# Design review: a nanobody against a bacterial GIY-YIG domain-containing protein

Target sequence: MTFRFDDPSHLSEHGFAGFFTVQELQETRCRSVPSEPGVYLVVRPGTTPPIFLRGSIGGHFKDRDPTVTTEKLIDKWVESTSVLYIGKAGSLRNRLKQYMDFGLGKPVGHHGGRYIWQLEHSTLLQLCWKATPDQDPAFVESHLIQNFNQQHGRLPFANLRF

Starting nanobody, numbered sequentially along the chain: QVQLVESGGGSVQPGGSLRLSCVVSGYTLNDRHNGWFRQVPGKGLEWVSGISSKDGKAYYADSVKGRFTISQDNAKNTVYLQMNSLKPEDTAMYYCAAIEEGPGGDYSQLYWGKGTQVTVSS

Modelled complex:
Amino acid sequence: MTFRFDDPSHLSEHGFAGFFTVQELQETRCRSVPSEPGVYLVVRPGTTPPIFLRGSIGGHFKDRDPTVTTEKLIDKWVESTSVLYIGKAGSLRNRLKQYMDFGLGKPVGHHGGRYIWQLEHSTLLQLCWKATPDQDPAFVESHLIQNFNQQHGRLPFANLRF
Amino acid sequence: QVQLVESGGGSVQPGGSLRLSCVVSGYTLNDRHNGWFRQVPGKGLEWVSGISSKDGKAYYADSVKGRFTISQDNAKNTVYLQMNSLKPEDTAMYYCAAIEEGPGGDYSQLYWGKGTQVTVSS
């Protein structure tokens, strides 16, 4: 069965759970997120064109401004997909707490996936996750990213390459 | 610079065995997650097996559990995939892969080789 990144119901069929908004996770301090190793996705519902903020709302961890240029954000944007970011964690709850705190402007370390914090209405974005107790989260993440790249010809919007 | 060079592919009948090798350079095996992906022409890339740099454990896709064994030899900088009880659906290009994690887990850099062909047919 071919994995599809443009359909939230397909994600659920493949074991992704949650689909809580950023706002919900910030308000509950990620209480609903399991403390297990796994992978997580940032999902943007809807098909409206993105609106990019000139400055990021993310934190300045070690005095590092997470803001990038609008030109870079436009270049990275991927059409015809709901998935903006693919990440991994040794503890999903701890990692997503860091990510949510970063988005509140706290100076915590979650620089990966930072481009989402320059989207207007980023608190309406959703997080979903899949625990991987029997697999190495690094390979599960890499498999998802490679499948995304094969389907779209590029990385997700907020995944970086060096 | 990181390099991964696969070998050991070939043609075999169903039920046969092959051992793939991946000689690495440019990093110490234990510093990275090391593993194997495969791809059938016209289909998506499929993860096969890997060894985690975090706990040293081997992991397998459900489709190969019990038939394939991954191992690594630090002295030879080599990752192995022993493939037993091969089936026609195991026919694919097999790629050795390494994953370097960035600081704090903020990104993953994937390195992979050119691949080695495995063909299982009567």

All structures and binding effects here are model predictions, not experimental findings.

## Step 1: S52K

The change is S52K, in CDR2, and the predicted hold on the target is far looser. S52 only grazes target D136, and with lysine the model finds no reliable binding pose. Although the charges are complementary, the longer side chain may not fit.

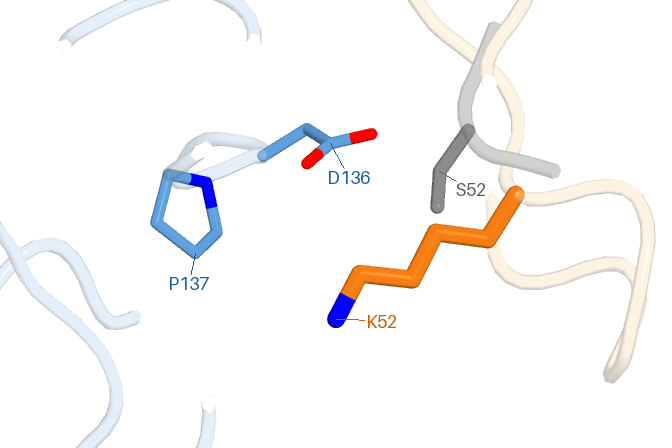
S52K beside target D136 and P137, with the old side chain gray, the new one orange and target residues blue. Here and below, any dashes link polar atoms that lie close in one sampled model; the description keeps to bonds found in a majority of the models.

## Step 2: Y59H and I99K

The variant with Y59H and I99K shows a large loss in computed affinity. Y59 in CDR2 lies against target D134, Q135 and D136, and I99 in CDR3 against target A138 and F139. The variant has no dependable pose. A charge on that nonpolar patch may be costly, but neither mutation is tested alone.

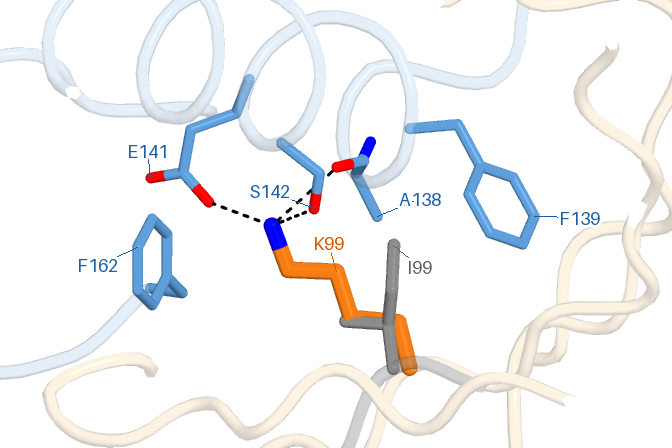
I99K with target A138, F139, E141, S142 and F162.

## Step 3: Y59N

Y59N seems to diminish predicted affinity sharply. The complex no longer models convincingly, suggesting that a small amide cannot replace the broad tyrosine ring along the target's D134 to D136 loop.

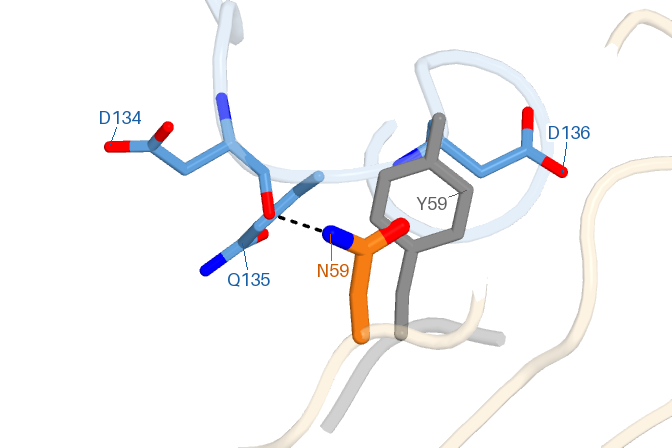
Y59N with target D134, Q135 and D136.

## Step 4: G105Y

In the model, G105Y appears to compromise binding severely. G105 in CDR3 sits at the edge of contact with target K88 and R95, and tyrosine leaves the pose unresolved. The loop may need glycine's small size or backbone freedom.

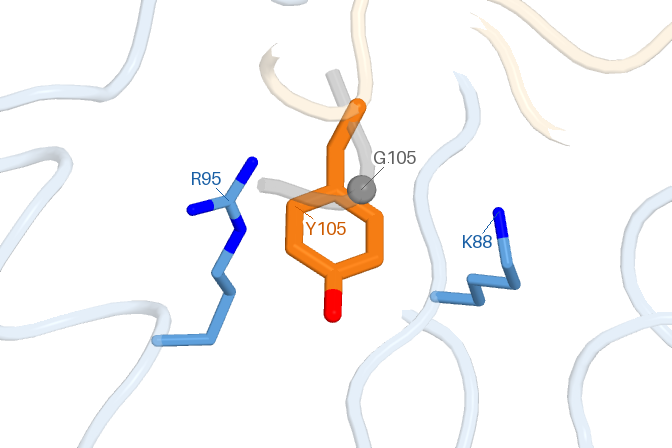
G105Y with target K88 and R95.

## Step 5: H33T

After H33T, the binder is expected to bind far more loosely. H33 in CDR1 hydrogen-bonds to target D136 and rests against target A138 and F139. Threonine gives no credible complex, perhaps because it is too short to serve both roles.

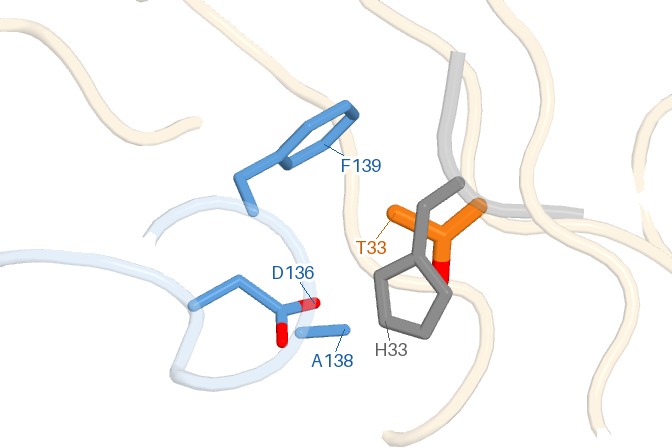
H33T with target D136, A138 and F139.

## Step 6: E101L, S108I and L110R

The changes are E101L, S108I and L110R, all in CDR3, and the modelled hold is far looser. Beforehand, E101 contacts target K88, S108 hydrogen-bonds to target K88 and E141, and L110 meets target Q146. No reliable pose remains. Nonpolar side chains beside charged partners are a plausible cause, though the three effects cannot be separated.

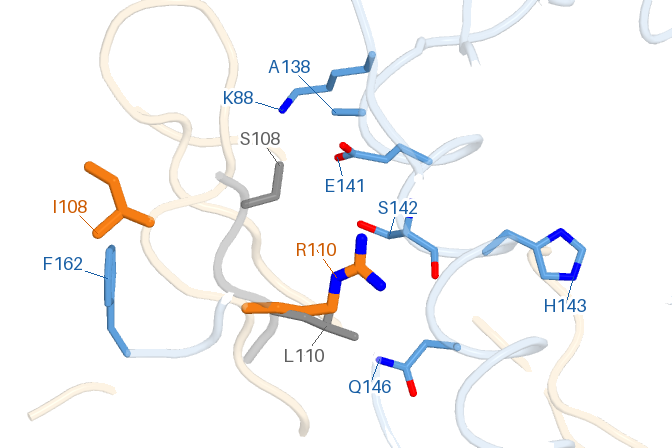
L110R and S108I laid onto the earlier pose, near target K88, E141, S142 and Q146.

## Step 7: G56K

Variant G56K shows a gain in predicted affinity. Neither residue makes a lasting target contact from this CDR2 position, so the contacts do not explain the gain. This variant replaces the starting design as the current lead.

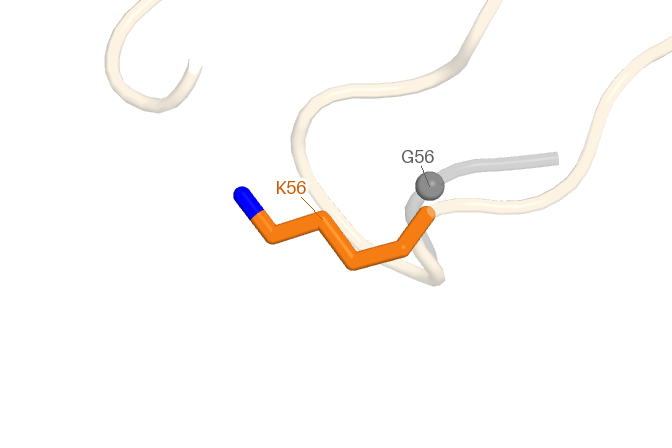
G56K, with no target residue close enough to draw.

## Step 8: E101T

E101T seems to diminish computed affinity. In the current lead, E101 forms a salt bridge with target K88. Threonine still touches that lysine but cannot pair with its charge, which probably accounts for the loss.

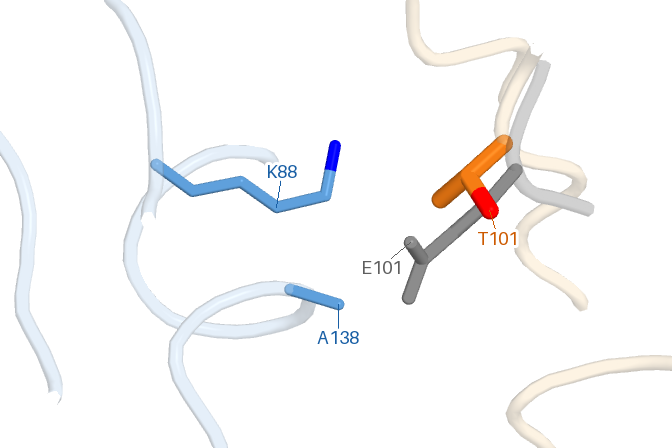
E101T with target K88 and A138.

## Step 9: N34Y and G105T

As modelled, N34Y with G105T appears to compromise binding heavily. N34 in CDR1 only brushes target F139, as G105 does target K88 and R95, and the variant cannot be placed with confidence. A need for glycine at 105 would fit step 4 too, but N34Y may contribute.

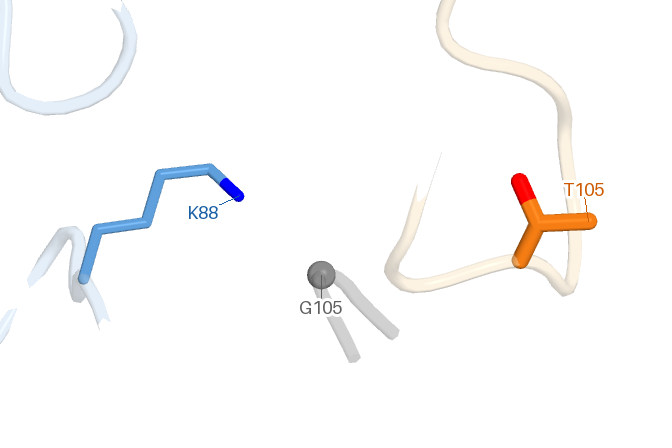
G105T laid onto the earlier pose, beside target K88.

## Step 10: S52N

After S52N, the binder is predicted to bind far more loosely. Asparagine keeps serine's contact with target D136 and adds a hydrogen bond to it. Over in CDR3, however, D106 loses its hydrogen bonds to the backbone of target H111 and G112. Together with S52K, this suggests that a larger residue here disturbs how the binder sits.

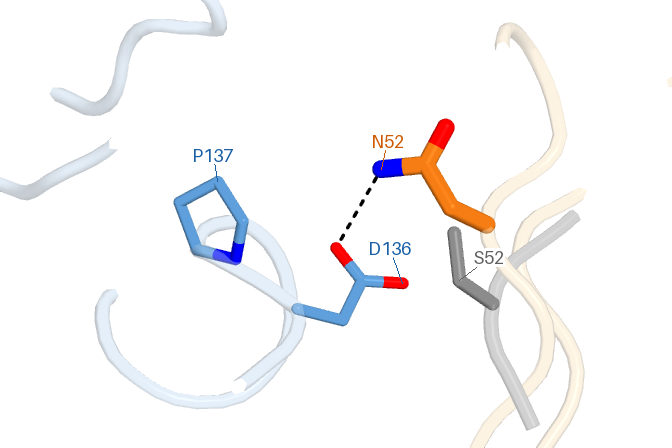
S52N with target D136 and P137.

## Step 11: G102T and L110T

The changes are G102T and L110T, in CDR3, and the predicted hold is tighter. T102 reaches target F162, where glycine had no stable contact. Position 110 trades packing against that phenylalanine for a hydrogen bond to S142 on the target's helix, a natural partner for a short hydroxyl side chain.

The framework engages too: Q39 hydrogen-bonds to target Q150, and L45 adds contacts with target Q146 and N147. These gains seem to outweigh the lost hydrogen bonds from H33 to target D136 and from S108 to target K88. Neither mutation can be credited alone, and both join the current lead.

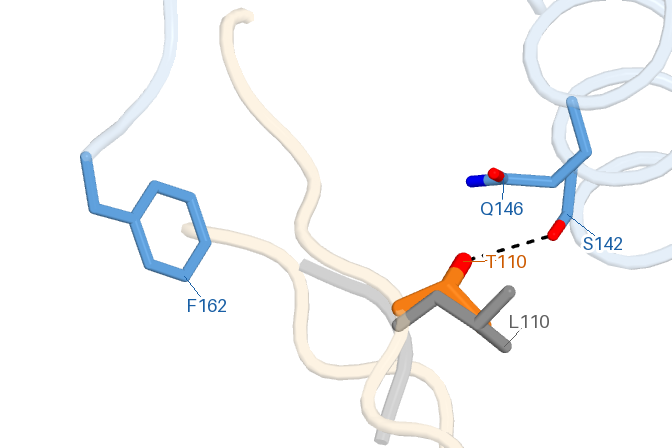
L110T with target S142, Q146 and F162.

## Step 12: G35N, G104D and S108T

The variant with G35N, G104D and S108T shows a gain in modelled affinity. N35 in CDR1 lies against target F139, which glycine hardly reached. The backbones of D104 and G105 now hydrogen-bond to target R95, whose charge may also suit aspartate. T108 keeps serine's hydrogen bond to target E141 and restores the one to target K88.

Elsewhere, K54 gains a salt bridge with target D136 and Y59 meets target F139, while F37 leaves that ring and H33 leaves target A138. All three mutations enter the current lead, their separate contributions unknown.

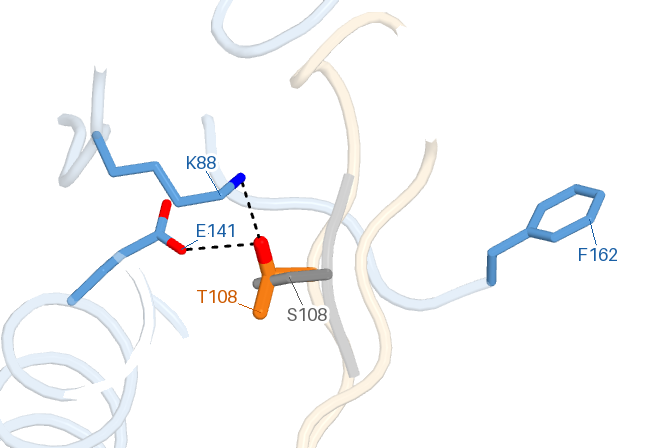
S108T with target K88, E141 and F162.

## Step 13: N35Q, G50D and Y59Q

Together, N35Q, G50D and Y59Q seem to diminish predicted affinity greatly. All three positions border target F139, with G50 in CDR2 only just in reach, and the variant has no trustworthy pose. Crowding the ring with polar groups or losing the tyrosine could be responsible.

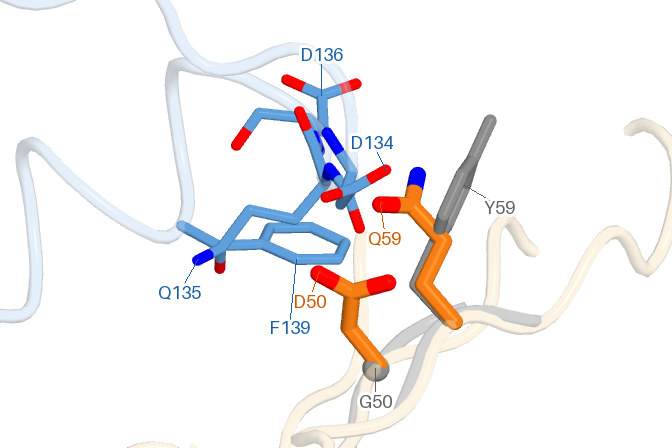
Y59Q and G50D laid onto the earlier pose, with target D134, Q135, D136 and F139.

## Step 14: N35L and D104E

In the prediction, N35L with D104E appears to compromise binding. Leucine preserves the contact with target F139, but the backbone hydrogen bonds from positions 104 and 105 to target R95 both disappear. The longer glutamate may shift the loop, although a cost from leucine cannot be excluded.

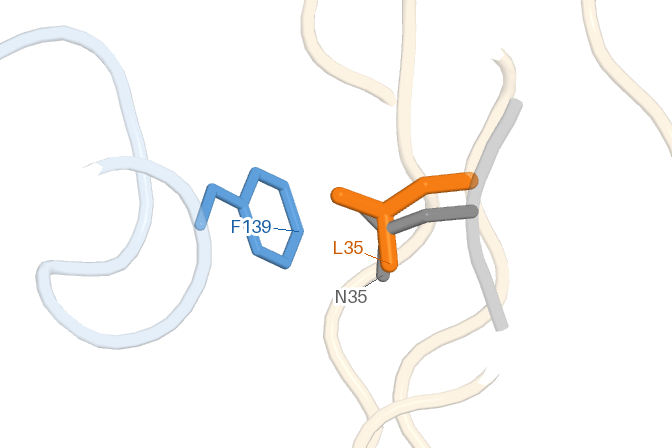
N35L with target F139.

## Step 15: N35D and I51H

After N35D and I51H, the binder is expected to bind far more loosely. N35 rests on target F139, which I51 in CDR2 scarcely reaches, and the variant's placement is uncertain. A charge against the ring may be unfavorable, or histidine may disturb the nanobody's own packing.

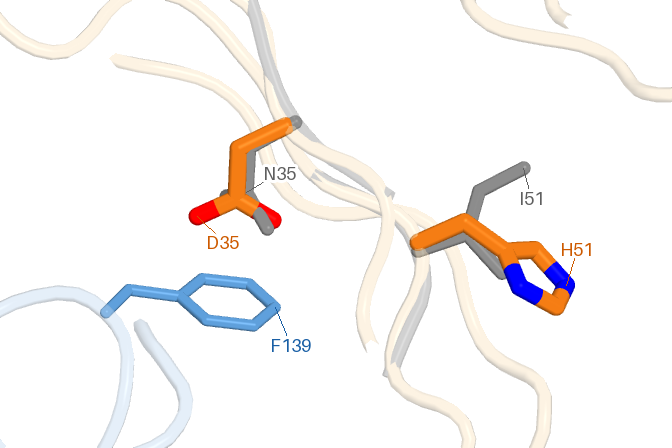
N35D and I51H laid onto the earlier pose, with target F139.

## Step 16: G50T and Y107F

The changes are G50T and Y107F, and the computed hold is far looser. G50 skims target F139, while Y107 in CDR3 leans on target L160 and F162. No convincing pose emerges. Added bulk at position 50 would be consistent with step 13, but the missing tyrosine hydroxyl could also matter.

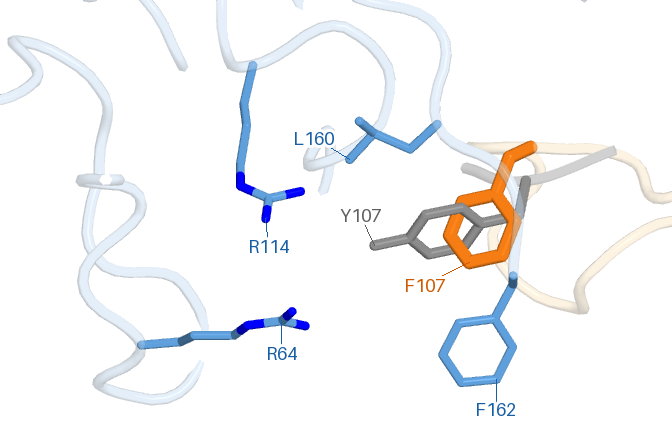
Y107F laid onto the earlier pose, with target R64, R114, L160 and F162.

## What the target wants from a binder

The best design comes from step 12. It carries G35N, G56K, G102T, G104D, S108T and L110T, and is predicted to bind far better than the start, with a confidently modelled interface.

Final sequence: QVQLVESGGGSVQPGGSLRLSCVVSGYTLNDRHNNWFRQVPGKGLEWVSGISSKDKKAYYADSVKGRFTISQDNAKNTVYLQMNSLKPEDTAMYYCAAIEETPDGDYTQTYWGKGTQVTVSS

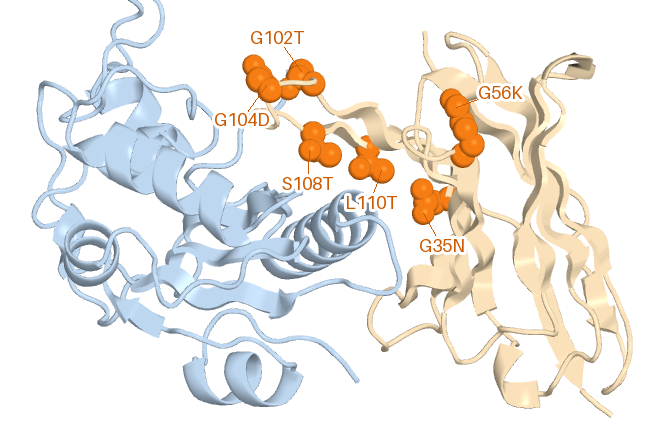
The final complex, with the target pale blue, the binder pale orange and side chains that differ from the start as orange spheres.

The predictions favor uncharged side chains around target F139, supplied by binder H33, N35, W47, Y59 and I99. Nearby, target D136 pairs with the binder's small S52 and positive K54. Framework F37, Q39, L45 and W112 line the target helix from H143 to Q150.

In CDR3, they favor acids facing the target's bases: E101 at target K88, and D106 at target R95, where it also bonds to the backbone of target H111 and G112. Short hydroxyl side chains suit binder positions 108 and 110, Y107 covers target L160 and F162, and the backbones of D104 and G105 hold target R95. Binder K56 is favored without any steady contact.

The predictions argue against enlarging binder S52 or G105, shrinking H33 or Y59, and removing the charge of E101. Charges beside target F139 and bulk at binder position 50 also look unfavorable, though that evidence comes only from combined mutations.